Changing a nanobody against RidA, one side chain at a time

The target is the bacterial enamine deaminase RidA: MQATVINAADAPQPVGGYAQAVDLKKFSRLLVISGQIPVRADDGSVPADFTTQCRLAWGNVIAQLRAAGLAVENLIKVTIFLSDRRYAAENRAVRQEVLGEHPVALTVIITGIFDEKWLLEIEAMAAE

The starting binder is a 112-residue nanobody: EVQLVESGGGLVQAGGSLRLSCVASGITEGLYFMAWYRQPPGNERDWVATIRGGTTGYADSVKGRFTVSRDNAKNTLYLQMNSLEPEDTATYYCWDWDRKIWGQGTLVTVSS

Predicted structure:
């Protein structure tokens, strides 16, 4: 797989380490990951605070990657749905904890989420 | 059953150093995606450092002072903490992103 970051000079530059596009060539596999919710698999519980929910939702993304034999380094696109813009800073912080310097194409949207207890949802795509 | 056990915490004077260990038991595949967090008294758990494969990352507050490393022959994660400051006082926890388990924590107290 060959993945290239594209940040076109005649469009806005990225702010905060994500890629404006990821150009993928010579890949053999695409994994499409449903929106992961901040629910614990063992008991169905949902933590109250955003940061704990965010780490849990990312943990659920990582679980899907691991079940497919992939890792965070295989992520190419991430979409994060936040229930409220007040969570923007915590969202960015947890994303840094997980991705580090690994670039992904990124979308973050403020929207209503299916269950009011869920403060976020994360969908993703990965490739190798 | 997989368990993570931290050790190496204690009382240290500002400017000093400590090395924390996190030993994983009950695993067969080694450690890949691990992190250190810390919980200051009366606060939430804050991210400290991550190691994923061969890549490391650090919170701004610890960059240049702390180093995360891993020895998969011993199933052990390390945190080398240098130039310690009183604000580094916390219970330190290791976290396994793949297995979604926490260690039980080791207390670090940095006196001035």

The site is mostly helical. One stretch of the target supplies Arg55, Trp58, Gly59, Asn60, Ile62 and Arg66, a second Ala71, Val72 and Glu73, and a third Gln96, Glu97, Val98 and Leu99, which leads into a loop with Gly100 and His102. The nanobody meets it with all three CDR loops and some framework. Residues are numbered sequentially along each chain, not by an antibody convention.

Every structure and every effect on binding here is a computer prediction, and nothing has been measured. Each trial changes one residue of the parent, the best design so far, which is replaced only when a variant beats it.

1. The binder's Asp98, in CDR3, rests against the target's Arg66 and forms a salt bridge with it. Does Asp98→Glu send predicted binding up, down or nowhere? Nowhere, so the parent stays. The longer side chain still lies against Arg66 but gives up the salt bridge, which suggests that this ion pair contributes little.

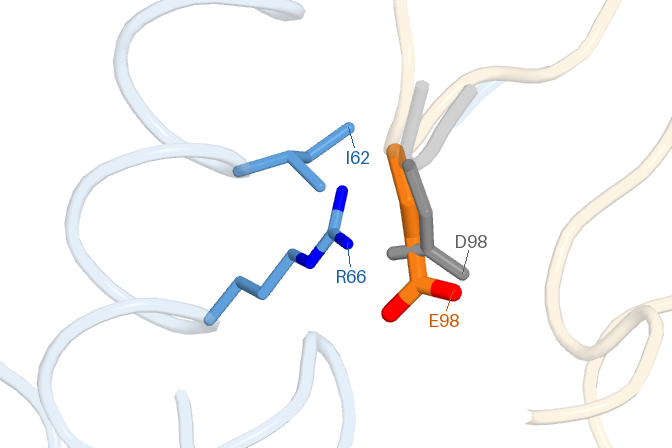
Asp98→Glu beside the target's Ile62 and Arg66, with the old side chain in gray, the new one in orange and target residues in blue. The close-ups each come from a single predicted structure, whose polar contacts are dashed; the text goes by what most predictions agree on, which may be fewer bonds.

2. Next door, the binder's Trp97 packs against the target's Arg55, Trp58, Gly59, Ile62 and Val98. Which is predicted to bind more tightly, the Trp97→Tyr variant or the parent? The parent, by a wide margin. With tyrosine, the model cannot place the nanobody with any confidence. Tryptophan's double ring bridges two helical stretches of the target, and a single ring probably covers too little of that surface.

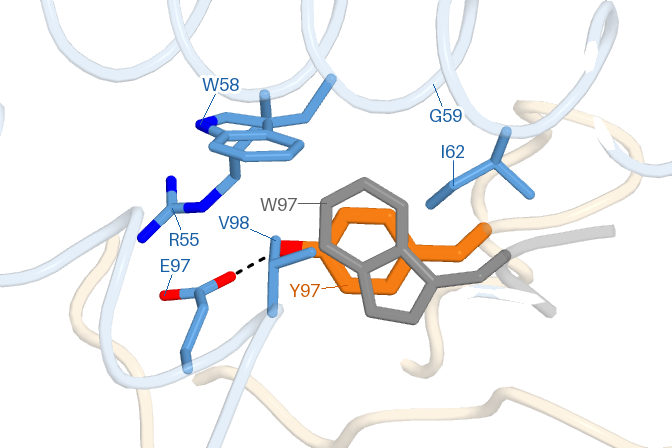
Trp97→Tyr among the target's Arg55, Trp58, Gly59, Ile62 and Val98.

3. In CDR2, the binder's Thr50 hydrogen-bonds to the backbone of the target's Glu97. Does Thr50→Ile leave less predicted affinity than the parent has? Yes, far less, and no reliable binding pose emerges. Isoleucine removes the hydroxyl and adds bulk. A plausible reading is that a larger, greasy side chain fits badly so close to the target's polar backbone.

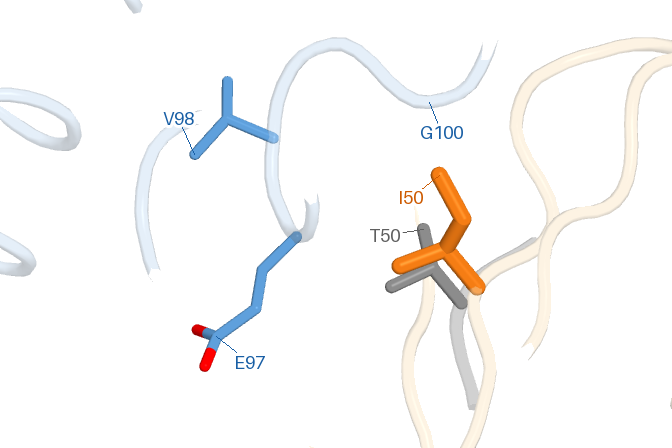
Thr50→Ile near the target's Glu97, Val98 and Gly100.

4. The binder's Arg52, also in CDR2, packs against the target's Val72 and Glu73, forms a salt bridge with Glu73, and hydrogen-bonds to the backbone of Val98 and Leu99. What does Arg52→Glu do to predicted binding? It weakens it severely, leaving the complex without a dependable arrangement. Glutamate puts a negative charge beside the target's own and cannot donate hydrogen bonds to backbone carbonyls, so it likely undoes several interactions at once.

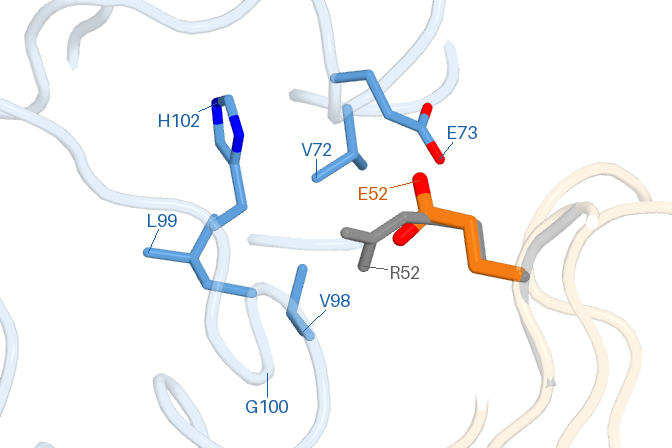
Arg52→Glu, laid onto the parent's pose, near the target's Val72, Glu73, Val98 and Leu99.

5. Back in CDR3, the binder's Trp97 spans the target surface from Arg55 and Ile62 across to Val98. Is the Trp97→Phe variant expected to bind less well than the parent? Yes, much less well, and the model again fails to settle on a pose. Phenylalanine has no hydroxyl, so tyrosine's polar tip can hardly be the whole of its problem. The smaller ring is the likelier shared cause.

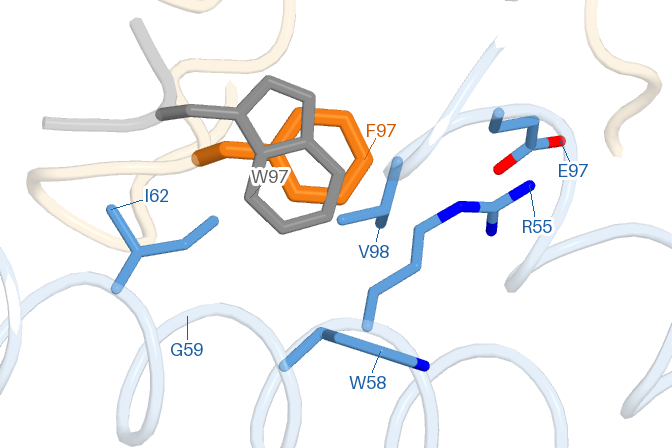
Trp97→Phe facing the target's Arg55, Trp58, Gly59, Ile62 and Val98.

6. The same tryptophan has hydrophobic partners in the target's Trp58, Ile62 and Val98. Does Trp97→Ile damage predicted binding? It does, badly, and the nanobody's placement becomes uncertain. Being hydrophobic appears not to be enough here. A compact, branched chain cannot spread as a flat indole does over a helix at glycine, where no side chain stands in the way.

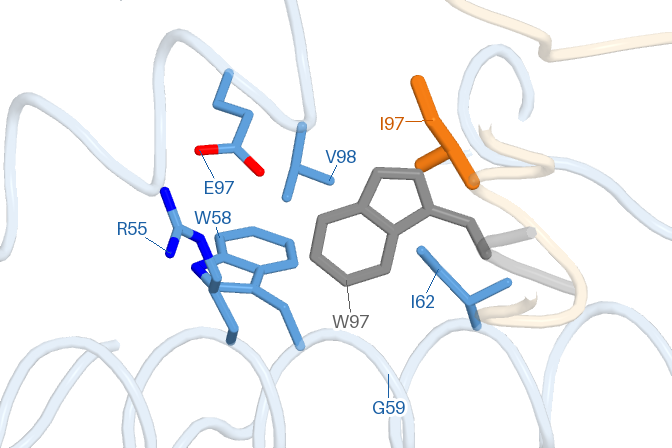
Trp97→Ile with the target's Trp58, Gly59, Ile62 and Val98 around it.

7. In CDR1, the binder's Tyr32 leans on the target's Ala71 and hydrogen-bonds to Glu73. With Tyr32→Asn, is predicted binding up, down or flat? Down. Asparagine makes no lasting contact with the target. It can form hydrogen bonds, but is probably too short to reach the partner that tyrosine finds.

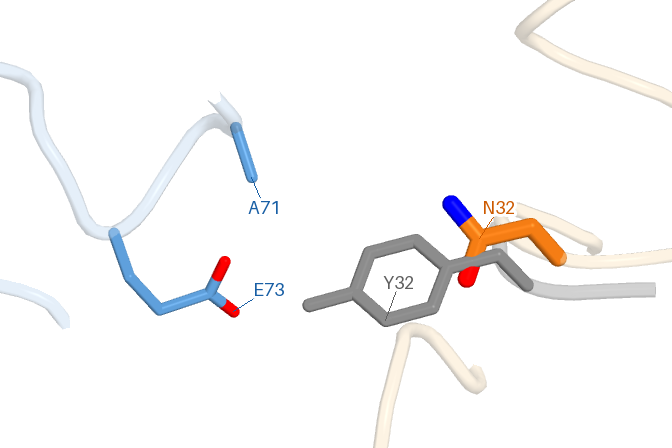
Tyr32→Asn opposite the target's Ala71 and Glu73.

8. The binder's Lys100, in CDR3, lies against the target's Gly59 and hydrogen-bonds to Asn60. Between Lys100→Gln and the parent, which is the tighter predicted binder? The variant, which becomes the new parent. Glutamine keeps the packing on Gly59 and trades the bond to Asn60 for one to Gly59's backbone. Its length and amide tip may suit this exposed piece of helix particularly well.

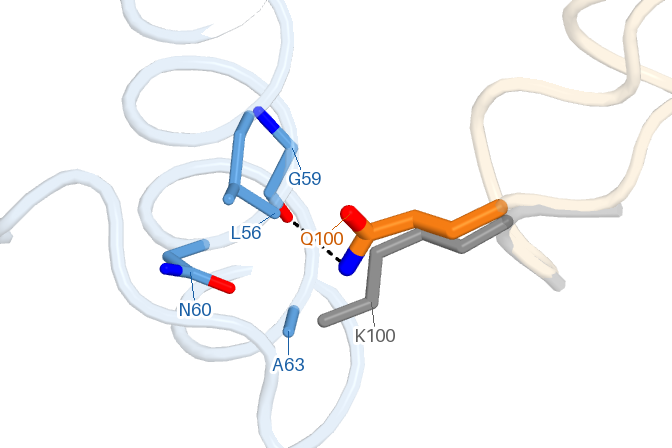
Lys100→Gln beside the target's Leu56, Gly59, Asn60 and Ala63.

9. In this parent, the binder's Tyr32 still hydrogen-bonds to the target's Glu73. Does the Tyr32→Glu variant retain less predicted affinity? Yes, it retains less. The new residue has no stable hold on the target, and a salt bridge regained between the binder's Asp98 and the target's Arg66 does not make up the loss. Like asparagine, glutamate probably lacks tyrosine's reach, and Glu73 may repel it too.

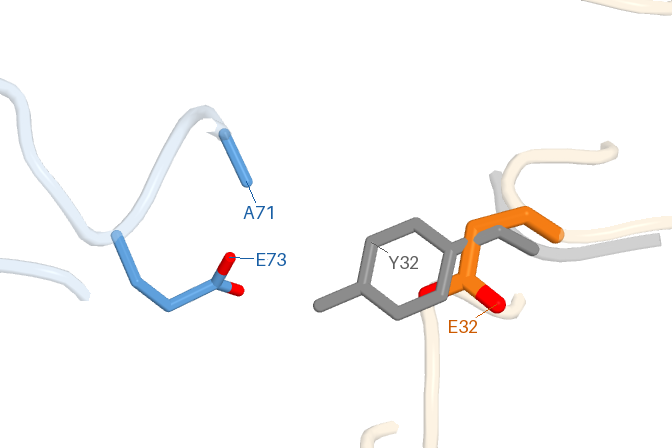
Tyr32→Glu near the target's Ala71 and Glu73.

10. The binder's Trp97 continues to cover the target's Arg55, Trp58, Gly59, Ile62 and Val98. What is Trp97→Val predicted to do to binding? It weakens it drastically, with no trustworthy pose. Valine is smaller even than isoleucine, and the result fits the idea that this patch needs the full breadth of an indole.

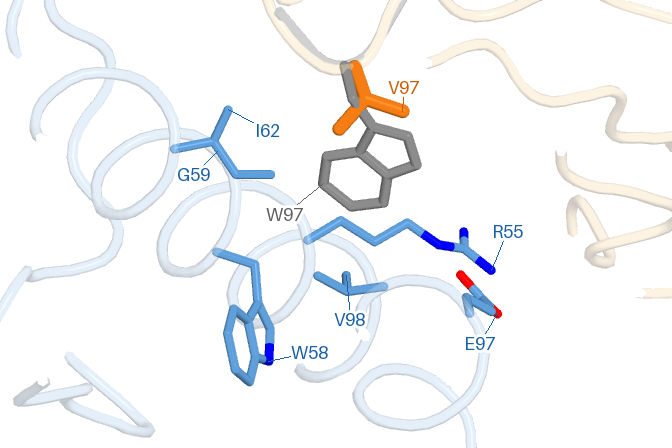
Trp97→Val, laid onto the parent's pose, by the target's Arg55, Trp58, Gly59, Ile62 and Val98.

11. The binder's Phe33, in CDR1, nestles against the target's Ile62, Val72 and Val98. Does Phe33→Tyr bind less well than the parent in the model? Yes, far less well. Tyrosine keeps Ile62 and Val72, but its packing on Val98 gives way to a hydrogen bond with that residue's backbone. The binder's Glu29 also loses its salt bridge to the target's Arg66. The hydroxyl may crowd a snug, nonpolar pocket and shift the loop, costing more than the new bond returns.

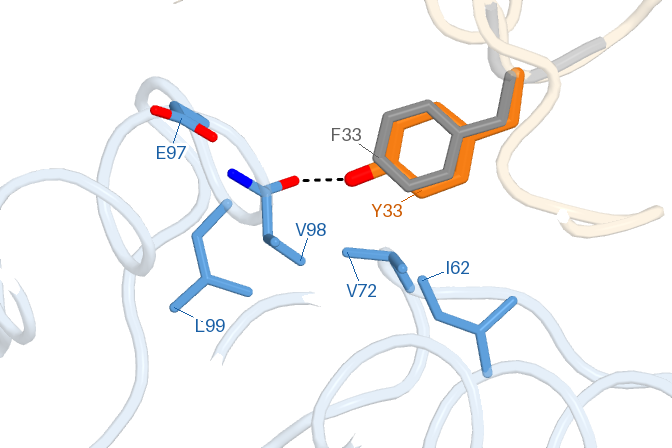
Phe33→Tyr against the target's Ile62, Val72 and Val98.

12. The binder's Gln100 packs on the target's Gly59 and hydrogen-bonds to its backbone. Is Gln100→Asn expected to harm binding? It is, and the parent stands. Asparagine only grazes Gly59, and the hydrogen bond is gone. It carries the same amide on a chain one carbon shorter, so reach is the likely difference.

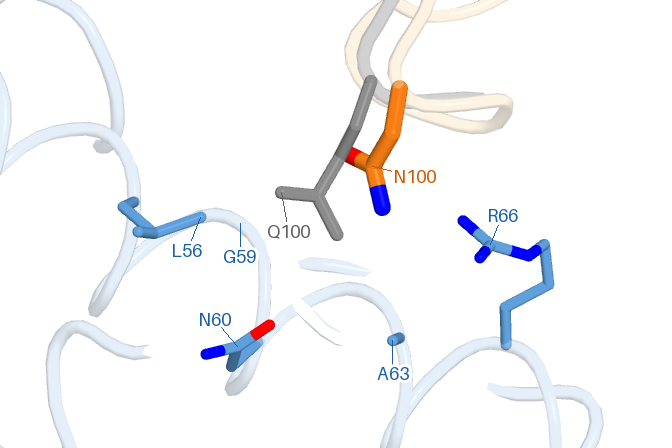
Gln100→Asn near the target's Gly59, Asn60 and Ala63.

13. Staying with the binder's Gln100 and its hold on the target's Gly59, does Gln100→His move predicted binding up, move it down or leave it flat? Down. Yet histidine keeps both the packing and the backbone hydrogen bond. Elsewhere, the binder's Tyr32 returns to the target's Ala71, and its Asp98 pairs with the target's Arg66. The contacts do not explain this loss.

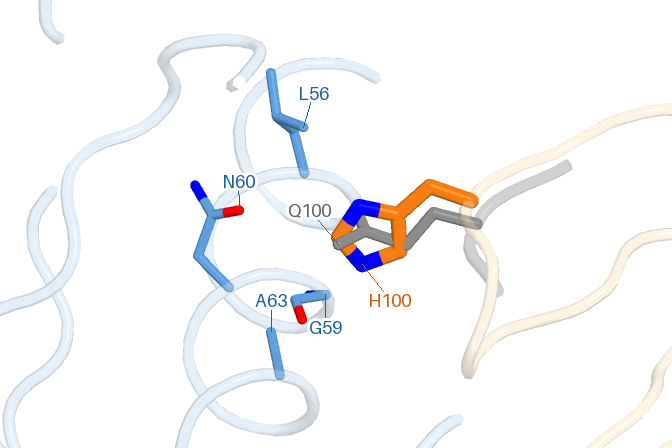
Gln100→His beside the target's Leu56, Gly59, Asn60 and Ala63.

14. The binder's Gly57, in CDR2, has no regular contact with the target. Which should bind more tightly according to the model, Gly57→Tyr or the parent? The variant, and it takes over as parent. Tyrosine packs against the target's Glu97, Leu99 and Gly100 and hydrogen-bonds to the backbone of Glu97 and Val98. The binder's Trp47 also picks up the target's Gln96. The gain probably comes from covering the end of a helix, where backbone groups are free to take new partners.

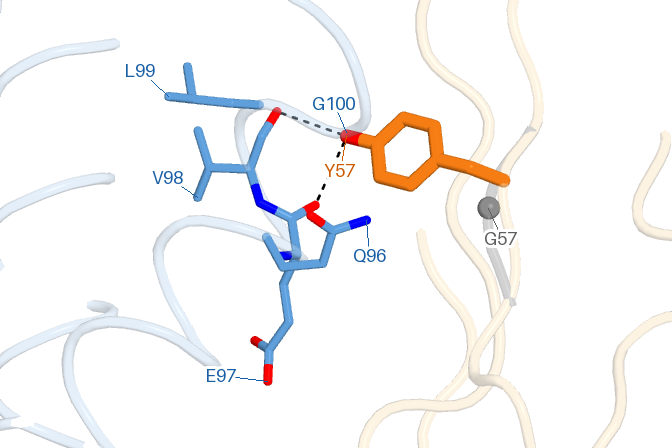
Gly57→Tyr along the target's Gln96, Glu97, Val98, Leu99 and Gly100.

15. The binder's Asp98 now only brushes the target's Ile62 and Arg66. Does Asp98→Trp retain less predicted affinity than the parent? No, about the same, so it is not carried forward. Tryptophan packs on both residues, and its backbone hydrogen-bonds to Arg66. The backbone of the binder's Arg45 also bonds to the target's Arg55. These additions bring no clear benefit, which suggests a tolerant position at the rim of the interface.

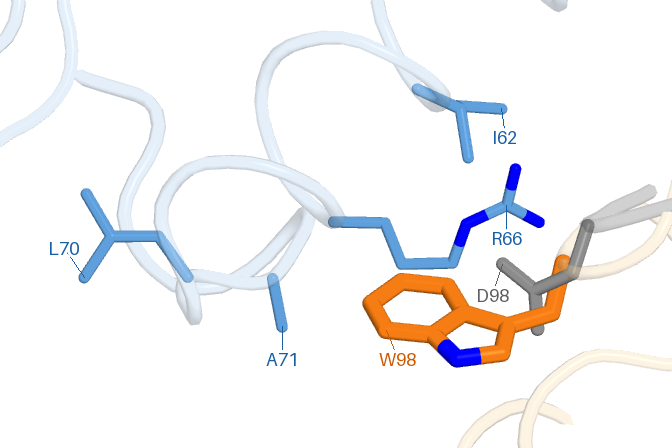
Asp98→Trp near the target's Ile62, Arg66, Leu70 and Ala71.

16. The binder's Arg52 still links the target's Val72 and Glu73 to the backbone of Val98 and Leu99. What happens to predicted binding with Arg52→Tyr? It falls steeply. The ring packs on the target's Ala71, Val72 and Glu73, but the salt bridge and backbone bonds vanish. The binder's Tyr32 lets go of the target's Glu73, and its Tyr57 of the target's Glu97, though a few contacts form elsewhere. Packing seems a poor substitute for arginine's charge and hydrogen-bond donors.

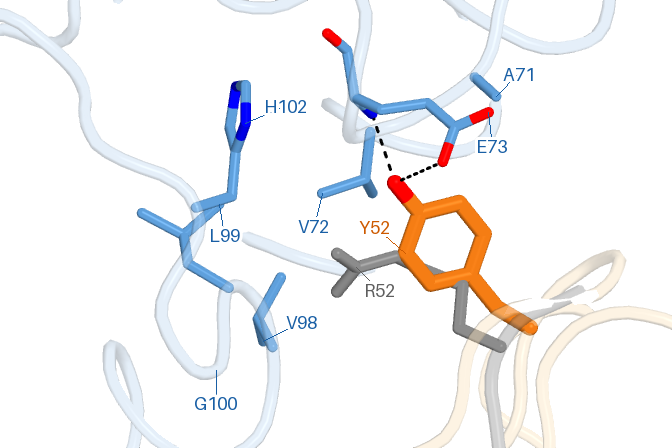
Arg52→Tyr among the target's Ala71, Val72, Glu73, Val98 and Leu99.

17. The binder's Thr50 still bonds to the backbone of the target's Glu97. Is Thr50→Gly predicted to bind less well than the parent? No, about as well, and the parent keeps its threonine. Glycine makes no persistent contact, and the binder's Trp47 slips off the target's Gln96. The hydrogen bond therefore looks dispensable, at least with the binder's Tyr57 present, which points to bulk as the trouble with isoleucine.

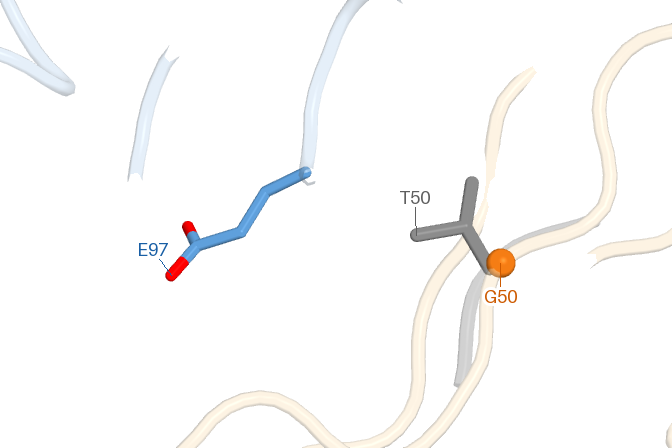
Thr50→Gly next to the target's Glu97.

18. The binder's Phe33 sits between the target's Ile62, Val72 and Val98. Does Phe33→Leu damage binding in the model? It does, and the parent is kept. Leucine reaches only Ile62. The binder's Arg52 loses its bond to the target's Val98, while the binder's Tyr57 trades its hold on the target's Glu97 for packing on Val98. Leucine probably underfills the pocket and lets its neighbors drift.

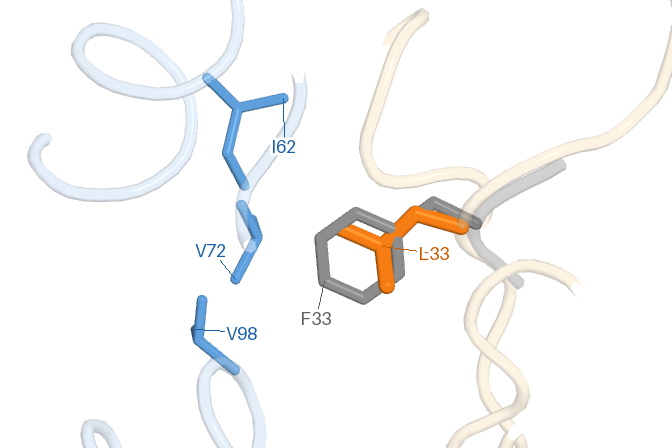
Phe33→Leu with the target's Ile62, Val72 and Val98.

The best design overall carries Gly57→Tyr/Lys100→Gln. It is predicted to bind far better than the starting nanobody, with a confidently modelled interface.

Its sequence is: EVQLVESGGGLVQAGGSLRLSCVASGITEGLYFMAWYRQPPGNERDWVATIRGGTTYYADSVKGRFTVSRDNAKNTLYLQMNSLEPEDTATYYCWDWDRQIWGQGTLVTVSS

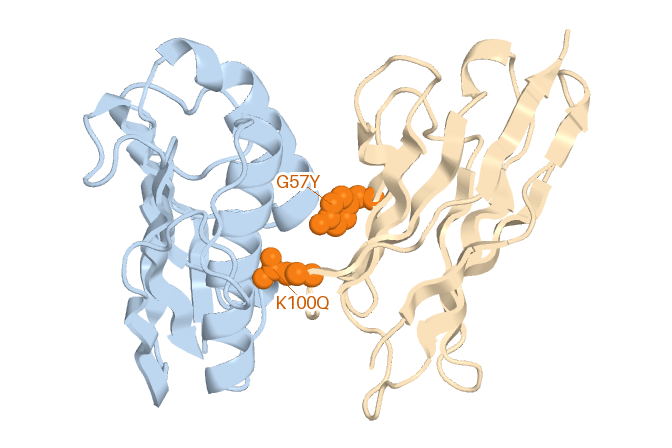
The final complex, with the target in pale blue, the binder in pale orange and the side chains changed from the start as orange spheres.

For this target, the predictions favor a closely fitted aromatic core: the binder's Trp97 across the target's Arg55, Trp58, Gly59, Ile62 and Val98, and the binder's Phe33 against the target's Ile62, Val72 and Val98. Around that core they favor side chains that reach polar partners. The binder's Arg52 and Tyr32 both engage the target's Glu73, its Arg52 and Tyr57 bond to the target's backbone from Glu97 to Leu99, and its Gln100 bonds to the target's Gly59. Binder position 98 looks permissive, and position 50 tolerates threonine or glycine. The binder's Glu29, Tyr37 and Trp47 also touch the target but are untested.

On the binder, the predictions argue against anything smaller than tryptophan at 97, tyrosine or leucine at 33, giving up the arginine at 52, isoleucine at 50, shorter polar residues at 32, and asparagine or histidine at 100. Extra contacts alone do not ensure a predicted gain, and fit appears to count for more.